A tyrosine projected from one helix of the target, an HTH TetR-type domain-containing protein from Halieaceae, amid a mix of hydrophobic and charged side chains. The binder was a nanobody, numbered sequentially along its chain. None of the binders was made or assayed, so all structures and binding effects are predictions.

Target: MSQSNYHHGDLRNALILAAVELIQEKGSADVAISEAAKRAGVSAAAPYRHFRDKSALLEAVAELCYYGLSVEALATRDQYEMGTRECVVGLGKTYVSYVTQRPEFYNMMWGDFAAMDPTVTDRDGRRGFFVFVEAVDAWCQAHKLRHTEPLDLALKLWALAHGLAVLELNGQFEYFMPEADRIQMLVSSTNAFLDGVEKAG

Starting nanobody: QVQLVESGGGLVQPGGSLRLSCAASRSISSVFRMGWYRQAPGKERESVASHYPGASSRYADSVKGRFTISRDNAKNTVYLQMNSLKPEDTAVYYCTTEEYRSGEESWGQGTQVTVSS

Here is the predicted structure of the unmutated complex.
Amino acid sequence: MSQSNYHHGDLRNALILAAVELIQEKGSADVAISEAAKRAGVSAAAPYRHFRDKSALLEAVAELCYYGLSVEALATRDQYEMGTRECVVGLGKTYVSYVTQRPEFYNMMWGDFAAMDPTVTDRDGRRGFFVFVEAVDAWCQAHKLRHTEPLDLALKLWALAHGLAVLELNGQFEYFMPEADRIQMLVSSTNAFLDGVEKAG
Amino acid sequence: QVQLVESGGGLVQPGGSLRLSCAASRSISSVFRMGWYRQAPGKERESVASHYPGASSRYADSVKGRFTISRDNAKNTVYLQMNSLKPEDTAVYYCTTEEYRSGEESWGQGTQVTVSS
């Protein structure tokens, strides 16, 4: 059994990332701590300093998935000028793509650990959702929308994007409308919503 | 801190291929995200490719289908396979990593890729 040369904190992260790789390879969240240890190149006993059981490891995987979403949200924001509709729509597209491209992680993020607050996973205490709230706020300010609460609007837009993502993951578009462009549905739905917000002022 | 050293750059004719390597000074098994950026003369640095476990790799539109990012944790190395190279791919290419949770970024010194006849 080879010993890995891990720095402070590195082993915990390596185990989480090993678990993610195993989940992808298996197509299933059925991953043992011992499998993650083997993938990370450490003894079977070493992981129990960080994870009491499989559930604790999978919770940490869910946290990593939320972190990954925040990284994608920041990258998307940086592609657009703040205050633009394109930024808001782009962040919605990023969300739907991120969620639907990871079906084997769905239940960890939106089932077993759905109560997990995604805002606690990041390097500056503000991540994916708050990146989106800031983009929505900037759009509201650019359009001088005095009667629109940016957090309220962001939550409504999130509900819309999440609903589309869930219907895709559950095979509902495949059943009802297999040729639908799900990203275009998000774009058109979001644009219609924002048009209504602008009209109401 | 992770130290990153790129290699594999050089001069190549249009249509040719290069494979860039990025050697890390320590294990990349704990690194969340790895990427390649490039900077052409007189232009801003732009993302070319990025990769993290659990997700599809992302590519700039200008390189999709031609470039492939990959990692080999056992060798602590990240790769960028560049095929069907064009003169507009001429740039200094930088390898980057991001640590999970801290978000700490590391950058290499860059390797020159020149595509000309």
């Amino acid at each position: 059994m080879s010993q890995s040369n891990y720095h402070h904190g590195d082993l915990r992260n390596a185990l989480i990332l090993a678990a993610v790789e195993l989940i992808q390879e298996k197509g299933s969240a059925d991953v043992a701590i011992s499998e993650a240890a083997k993938r990370a190149g450490v003894s079977a006993a070493a992981p129990y300093r960080h994870f009491r059981d499989k559930s604790a490891l999978l919770e940490a995987v869910a946290e990593l998935c939320y972190y990954g979403l925040s990284v994608e949200a920041l990258a998307t924001r940086d592609q657009y000028e703040m205050g633009t509709r394109e930024c808001v729509v782009g962040l919605g597209k990023t969300y739907v793509s991120y969620v639907t491209q990871r079906p084997e992680f769905y239940n960890m993020m939106w089932g077993d650990f759905a109560a997990m607050d995604p805002t606690v996973t990041d390097r500056d205490g503000r991540r994916g959702f708050f990146v989106f709230v800031e983009a929505v706020d900037a759009w509201c300010q650019a359009h001088k929308l005095r009667h629109t609460e940016p957090l309220d609007l962001a939550l409504k837009l999130w509900a819309l994007a999440h609903g589309l993502a869930v219907l895709e993951l559950n095979g509902q578009f495949e059943y009802f409308m297999p040729e639908a462009d799900r990203i275009q549905m998000l774009v058109s739905s979001t644009n219609a919503f924002l048009d209504g917000v602008e009209k109401a002022g | 801190q992770v130290q990153l050293v790129e290699s594999g750059g050089g001069l190549v004719q249009p249509g040719g291929s290069l494979r860039l390597s990025c050697a890390a000074s320590r294990s990349i098994s704990s690194v969340f995200r790895m990427g390649w950026y490039r900077q052409a003369p007189g232009k801003e640095r732009e993302s070319v490719a990025s990769h993290y476990p659990g997700a599809s790799s992302r590519y700039a539109d200008s390189v999709k289908g031609r470039f492939t990012i990959s990692r080999d944790n056992a060798k602590n190395t990240v790769y960028l396979q560049m095929n069907s190279l064009k003169p507009e791919d001429t740039a200094v290419y930088y390898c980057t990593t991001e640590e999970y949770r801290s978000g700490e970024e590391s950058w290499g010194q860059g390797t020159q890729v020149t595509v000309s006849s």

The starting nanobody was the first working design. The mutant F32Y+P53V+E105I altered a CDR1 phenylalanine lying against target L64, Y67, G68 and V71, a CDR2 proline against target L17, V20 and E21, and a CDR3 glutamate grazing target R123. Predicted affinity fell far below that of the working design. No reliable pose emerged, possibly because both hydrophobic patches were disturbed.

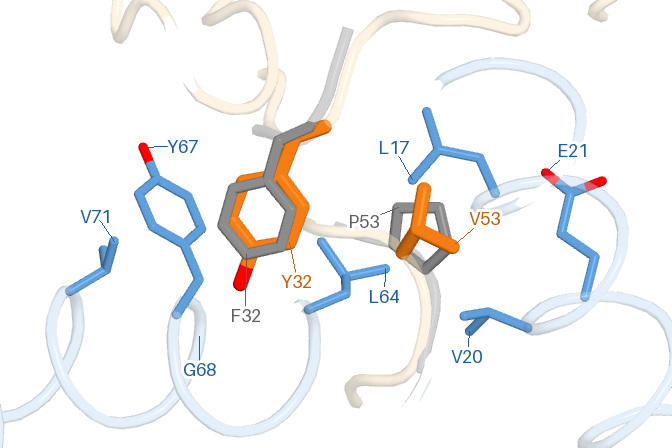
F32Y and P53V near target L17, V20, L64 and Y67, with old side chains gray, new ones orange and target residues blue. Here and below, any dashes link polar atoms that lie close in one sampled model; some don't hold up in repeat predictions, and the text doesn't count them.

In R26L+Y52K, the CDR1 arginine had rested on target H7 and paired with D10, while the CDR2 tyrosine had contacted target Y98 and hydrogen-bonded to E72 and R102. Predicted binding dropped sharply. The complex could not be placed confidently; a lysine near target R102 may have been a poor substitute for the ring.

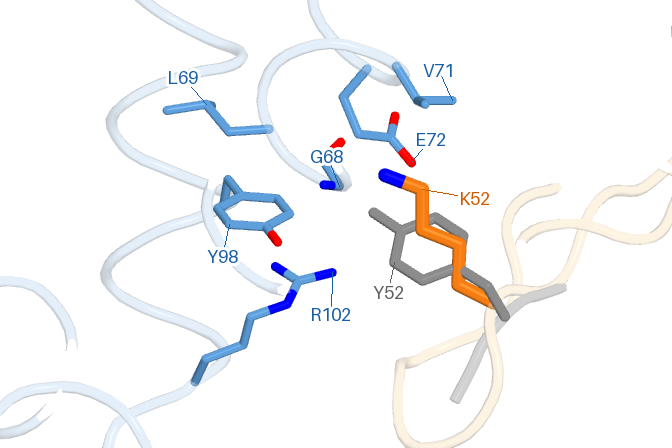
Y52K, overlaid on the earlier pose, near target E72, Y98 and R102.

R26Y+E98N+Y100V changed the same arginine and two CDR3 residues. Binder E98 had hydrogen-bonded to target Y67, and binder Y100 had lain against target N13, L64 and Y67, also bonding to the L64 backbone. A large predicted impairment followed, without a credible pose. Valine probably could not fill the tyrosine's space, although the other edits also removed interacting groups.

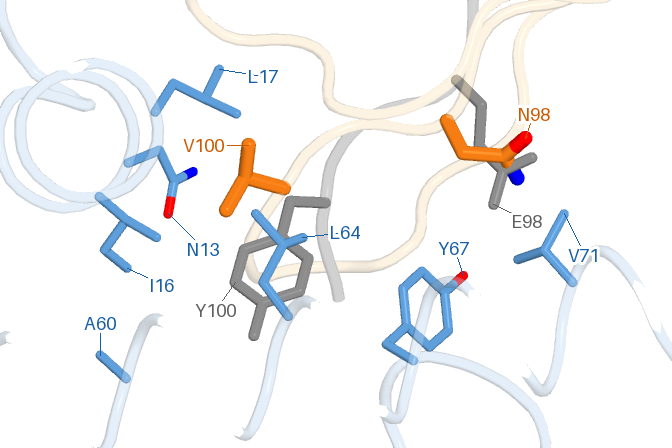
Y100V and E98N near target N13, L64 and Y67.

S29K+E99L+Y100N again replaced Y100, along with a CDR1 serine skimming target Y6, A14 and L17, and a glutamate that sat near the like-charged target D10 and bonded to Y67 through its backbone. Computed affinity was far lower than the working design's, and the pose was uncertain. Any relief of repulsion may have been outweighed by losing the ring.

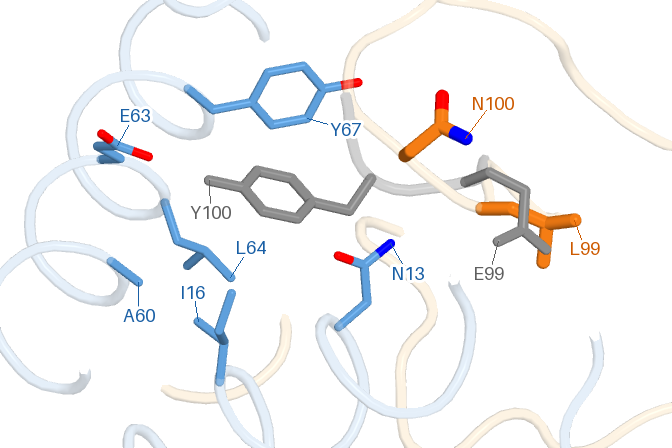
Y100N and E99L, overlaid on the earlier pose, near target N13, L64 and Y67.

P53R+A55Y enlarged two CDR2 residues, the proline beside target L17 and V20 and an alanine just reaching target Q24 and R102. Modelled binding dropped steeply. No dependable contacts remained to inspect, but crowding or an altered loop shape was plausible.

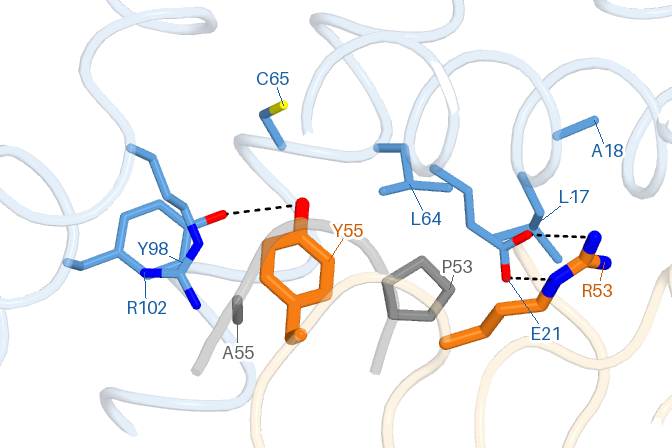
P53R and A55Y near target L17, E21, Y98 and R102.

A55G+Y100F+G103P trimmed that alanine, removed the Y100 hydroxyl and replaced a CDR3 glycine whose backbone had bonded to target R123. The predicted result was a severe impairment, with no settled pose. Proline lacks a backbone NH and restricts a loop, but either companion edit could also have been responsible.

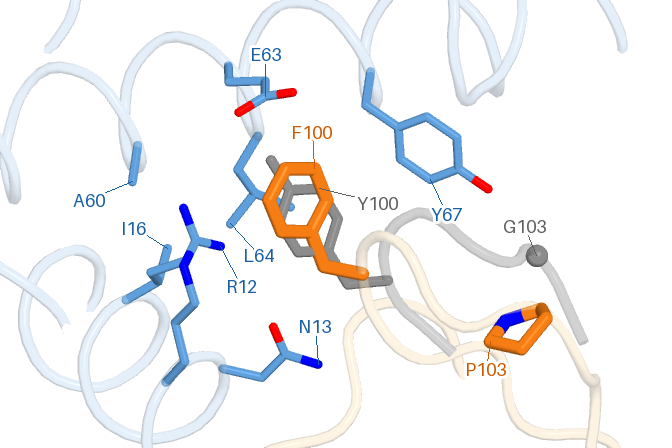
Y100F and G103P near target N13, E63, L64 and Y67.

Y52K+P53Q replaced the neighbors that had contacted target E72, Y98 and R102 and the L17–V20 patch, respectively. Expected affinity decreased greatly relative to the working design. The pose was unresolved, perhaps because flexible polar chains served these surfaces less well than rings.

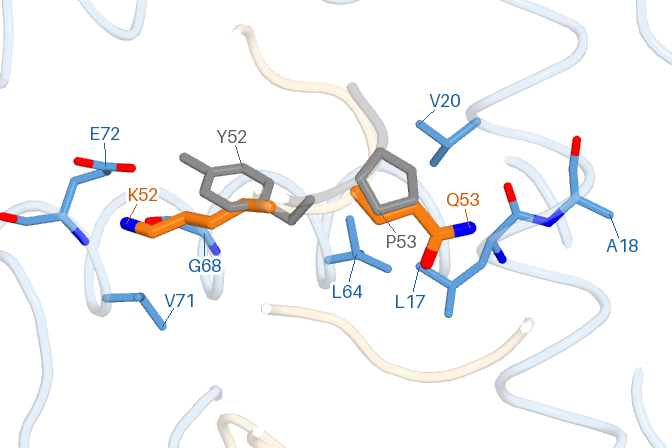
Y52K and P53Q, overlaid on the earlier pose, near target L17, V20 and E72.

G54F+S102T+G103F changed a CDR2 glycine whose backbone had bonded to target Q24 and R102, and a CDR3 serine and glycine, both beside target R123. Predicted binding rose, and this mutant became the working design. The pose shifted. Binder F54 nestled among target V20, L64, C65 and F105, with a backbone hydrogen bond to Y98. Binder F103 lay against target Y67, R126 and R127, while binder T102 made no lasting contact.

Elsewhere, binder V31 reached target N13, and binder R33 gained packing and a hydrogen bond with target Y67. Binder S30 left target D10, and binder F32 left target L64 and Y67. Burial of the new rings probably drove the gain, though no edit was tested alone.

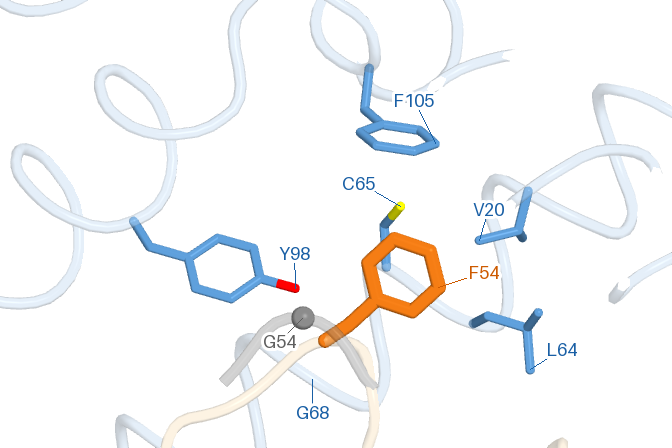
G54F, with the old binder overlaid on the new pose, among target V20, L64, C65 and F105.

R33Y+F54G+F103G removed both new rings from those contacts and replaced the CDR1 arginine touching target Y67 and V71. A large predicted impairment followed, and no trustworthy pose was found. Glycines would presumably have left both hydrophobic contacts unfilled.

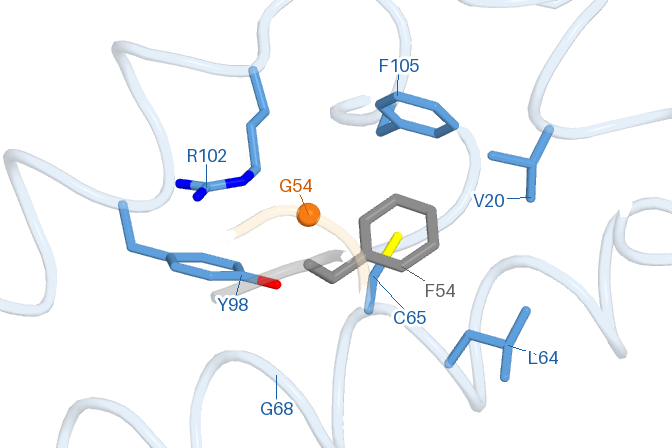
F54G, overlaid on the earlier pose, among target V20, L64, C65 and F105.

Y100F+R101N altered a tyrosine that now hydrogen-bonded to target R12 and rested on E63, L64 and Y67. It also replaced an arginine that paired with target E63 and made a backbone bond to R127. Predicted affinity was far below the working design's, with no firm pose. Losing the hydroxyl and the charge together may have loosened CDR3.

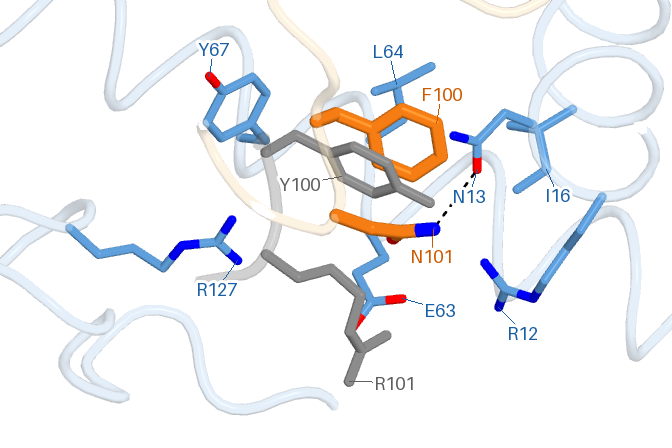
Y100F and R101N near target R12, E63, Y67 and R127.

R33V+Y52T+A55F changed the arginine on target Y67, a tyrosine now lying on target Y67 and G68 and bonded to the L64 backbone, and an alanine now against target V71 and E72. Computed binding dropped heavily, and placement was unreliable. Threonine was probably too short to replace the tyrosine, and phenylalanine may have been too bulky for the alanine's site.

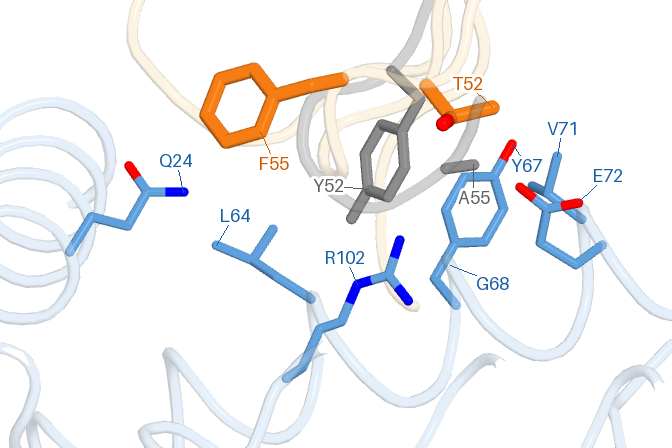
A55F and Y52T, overlaid on the earlier pose, near target Y67, G68, V71 and E72.

A55R+R101T replaced the alanine against target V71 and E72 and the arginine paired with target E63. The modelled consequence was a major impairment, without a convincing pose. Arginine might have complemented E72, but crowding or the lost salt bridge may have mattered more.

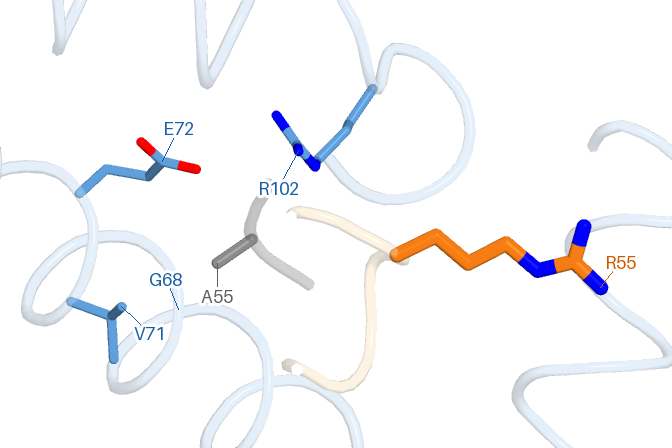
A55R, overlaid on the earlier pose, near target V71, E72 and R102.

F54G+E99D+F103G stripped the rings from target V20, L64 and F105 and from Y67 and R126, and shortened a glutamate that only brushed target Y67. Predicted affinity decreased greatly relative to the working design, and no clear pose formed. With so mild a third edit, the missing rings were the likelier cause.

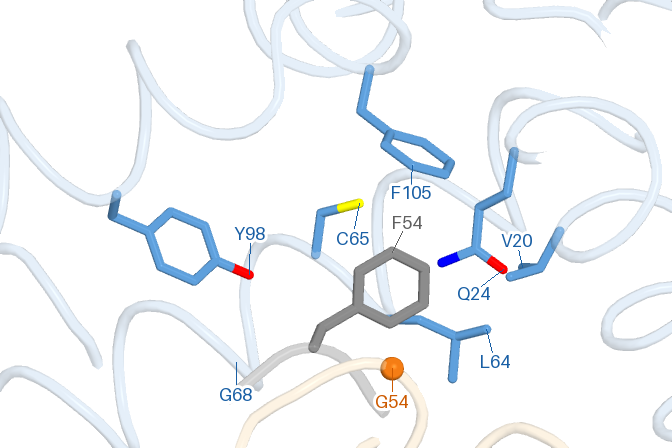
F54G, overlaid on the earlier pose, near target V20, L64, Y98 and F105.

F32L+F103N changed one phenylalanine that now only grazed target N13 and another that lay on target Y67, R126 and R127. Expected binding dropped sharply. The pose was indeterminate, suggesting that F54 could not compensate for losing F103, although F32 may have supported its own loop.

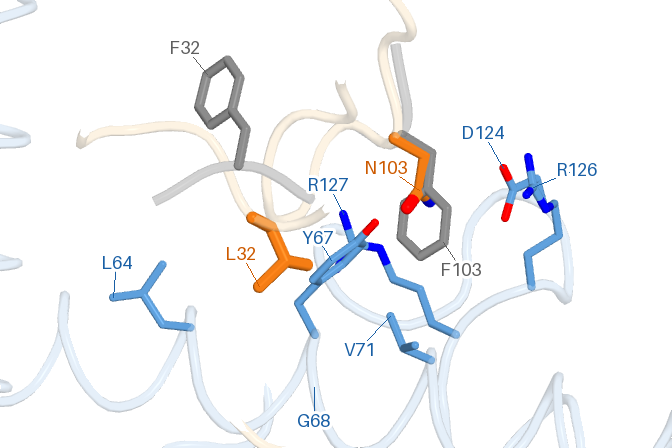
F103N and F32L, overlaid on the earlier pose, near target Y67, D124, R126 and R127.

R26Q+A55I+R101Y replaced the arginines paired with target D10 and E63 and the alanine against target V71 and E72. A large predicted impairment resulted, with no assured pose. Lost charge pairing and added bulk at binder position 55 were both plausible causes.

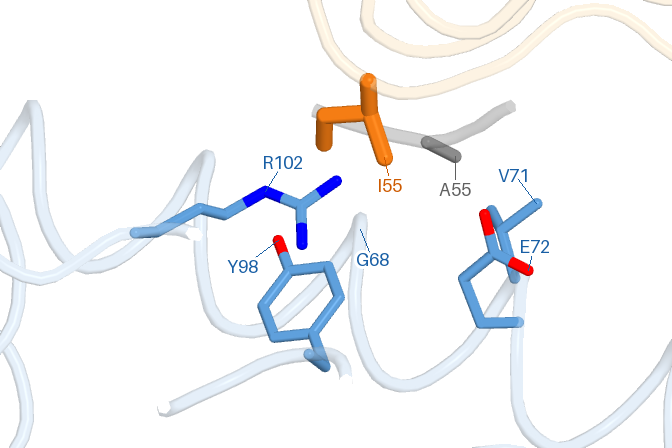
A55I, overlaid on the earlier pose, near target G68, V71 and E72.

S30V+R33L altered a CDR1 serine in faint contact with target L17, and the arginine that hydrogen-bonded to target Y67 and lay against Y67 and V71. Predicted affinity increased relative to the working design, and both edits were kept. Binder V30 settled against target L17 and L64, binder L33 stayed on target Y67, and binder F103 lost contact with target R127. Valine probably suited the leucine patch better than serine had. The arginine's hydrogen bond appeared dispensable, so its loss alone was unlikely to explain the outcomes of the R33Y and R33V mutants.

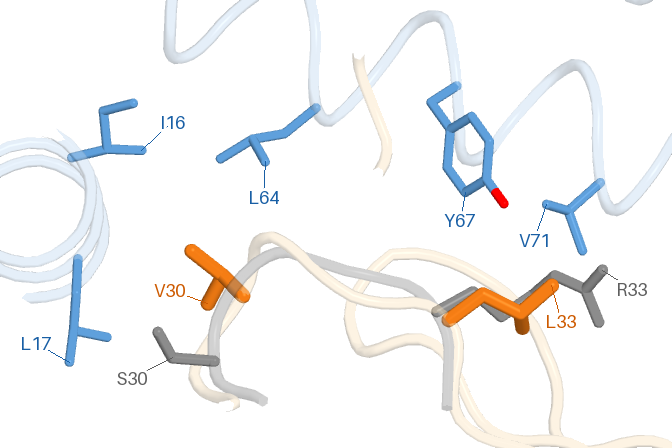
R33L and S30V near target L17, L64, Y67 and V71.

This mutant, carrying S30V+R33L+G54F+S102T+G103F, was the best overall. It was predicted to bind far better than the starting nanobody, with moderate confidence in the interface.

Final nanobody: QVQLVESGGGLVQPGGSLRLSCAASRSISVVFLMGWYRQAPGKERESVASHYPFASSRYADSVKGRFTISRDNAKNTVYLQMNSLKPEDTAVYYCTTEEYRTFEESWGQGTQVTVSS

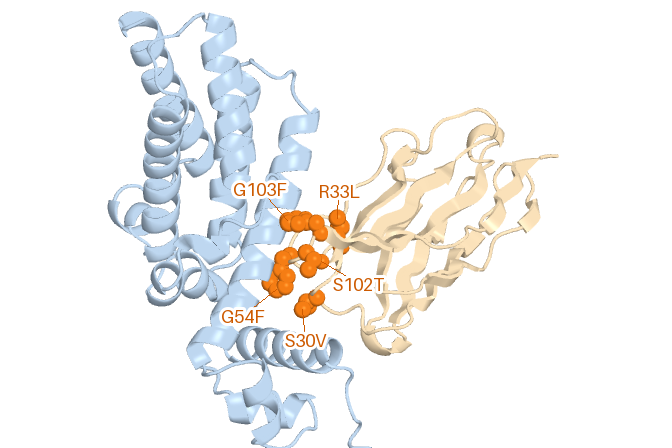
The final complex, with the target pale blue, the binder pale orange and side chains that differ from the start as orange spheres.

The predictions favored hydrophobic coverage around target L64 and Y67. That meant a phenylalanine at binder position 54 among target V20, L64, C65 and F105, another at 103 between target Y67 and R126, and aliphatic side chains at 30 and 33 against target L17 and Y67, respectively. Tyrosines at binder positions 52 and 100 combined ring packing with hydrogen bonds to the target backbone. Polar contacts completed the site: binder S56 and R58 engaged target E72, and binder E98 engaged target Y67 and R126.

The predictions disfavored mutants that removed those aromatic side chains or the Y100 hydroxyl, or that replaced binder P53 or A55. Replacing binder R26 or R101 also fared poorly, although neither kept its salt bridge in the final model and R101 sat near the like-charged target R12. Because every mutant combined edits, these preferences applied to combinations and were only inferred for single positions.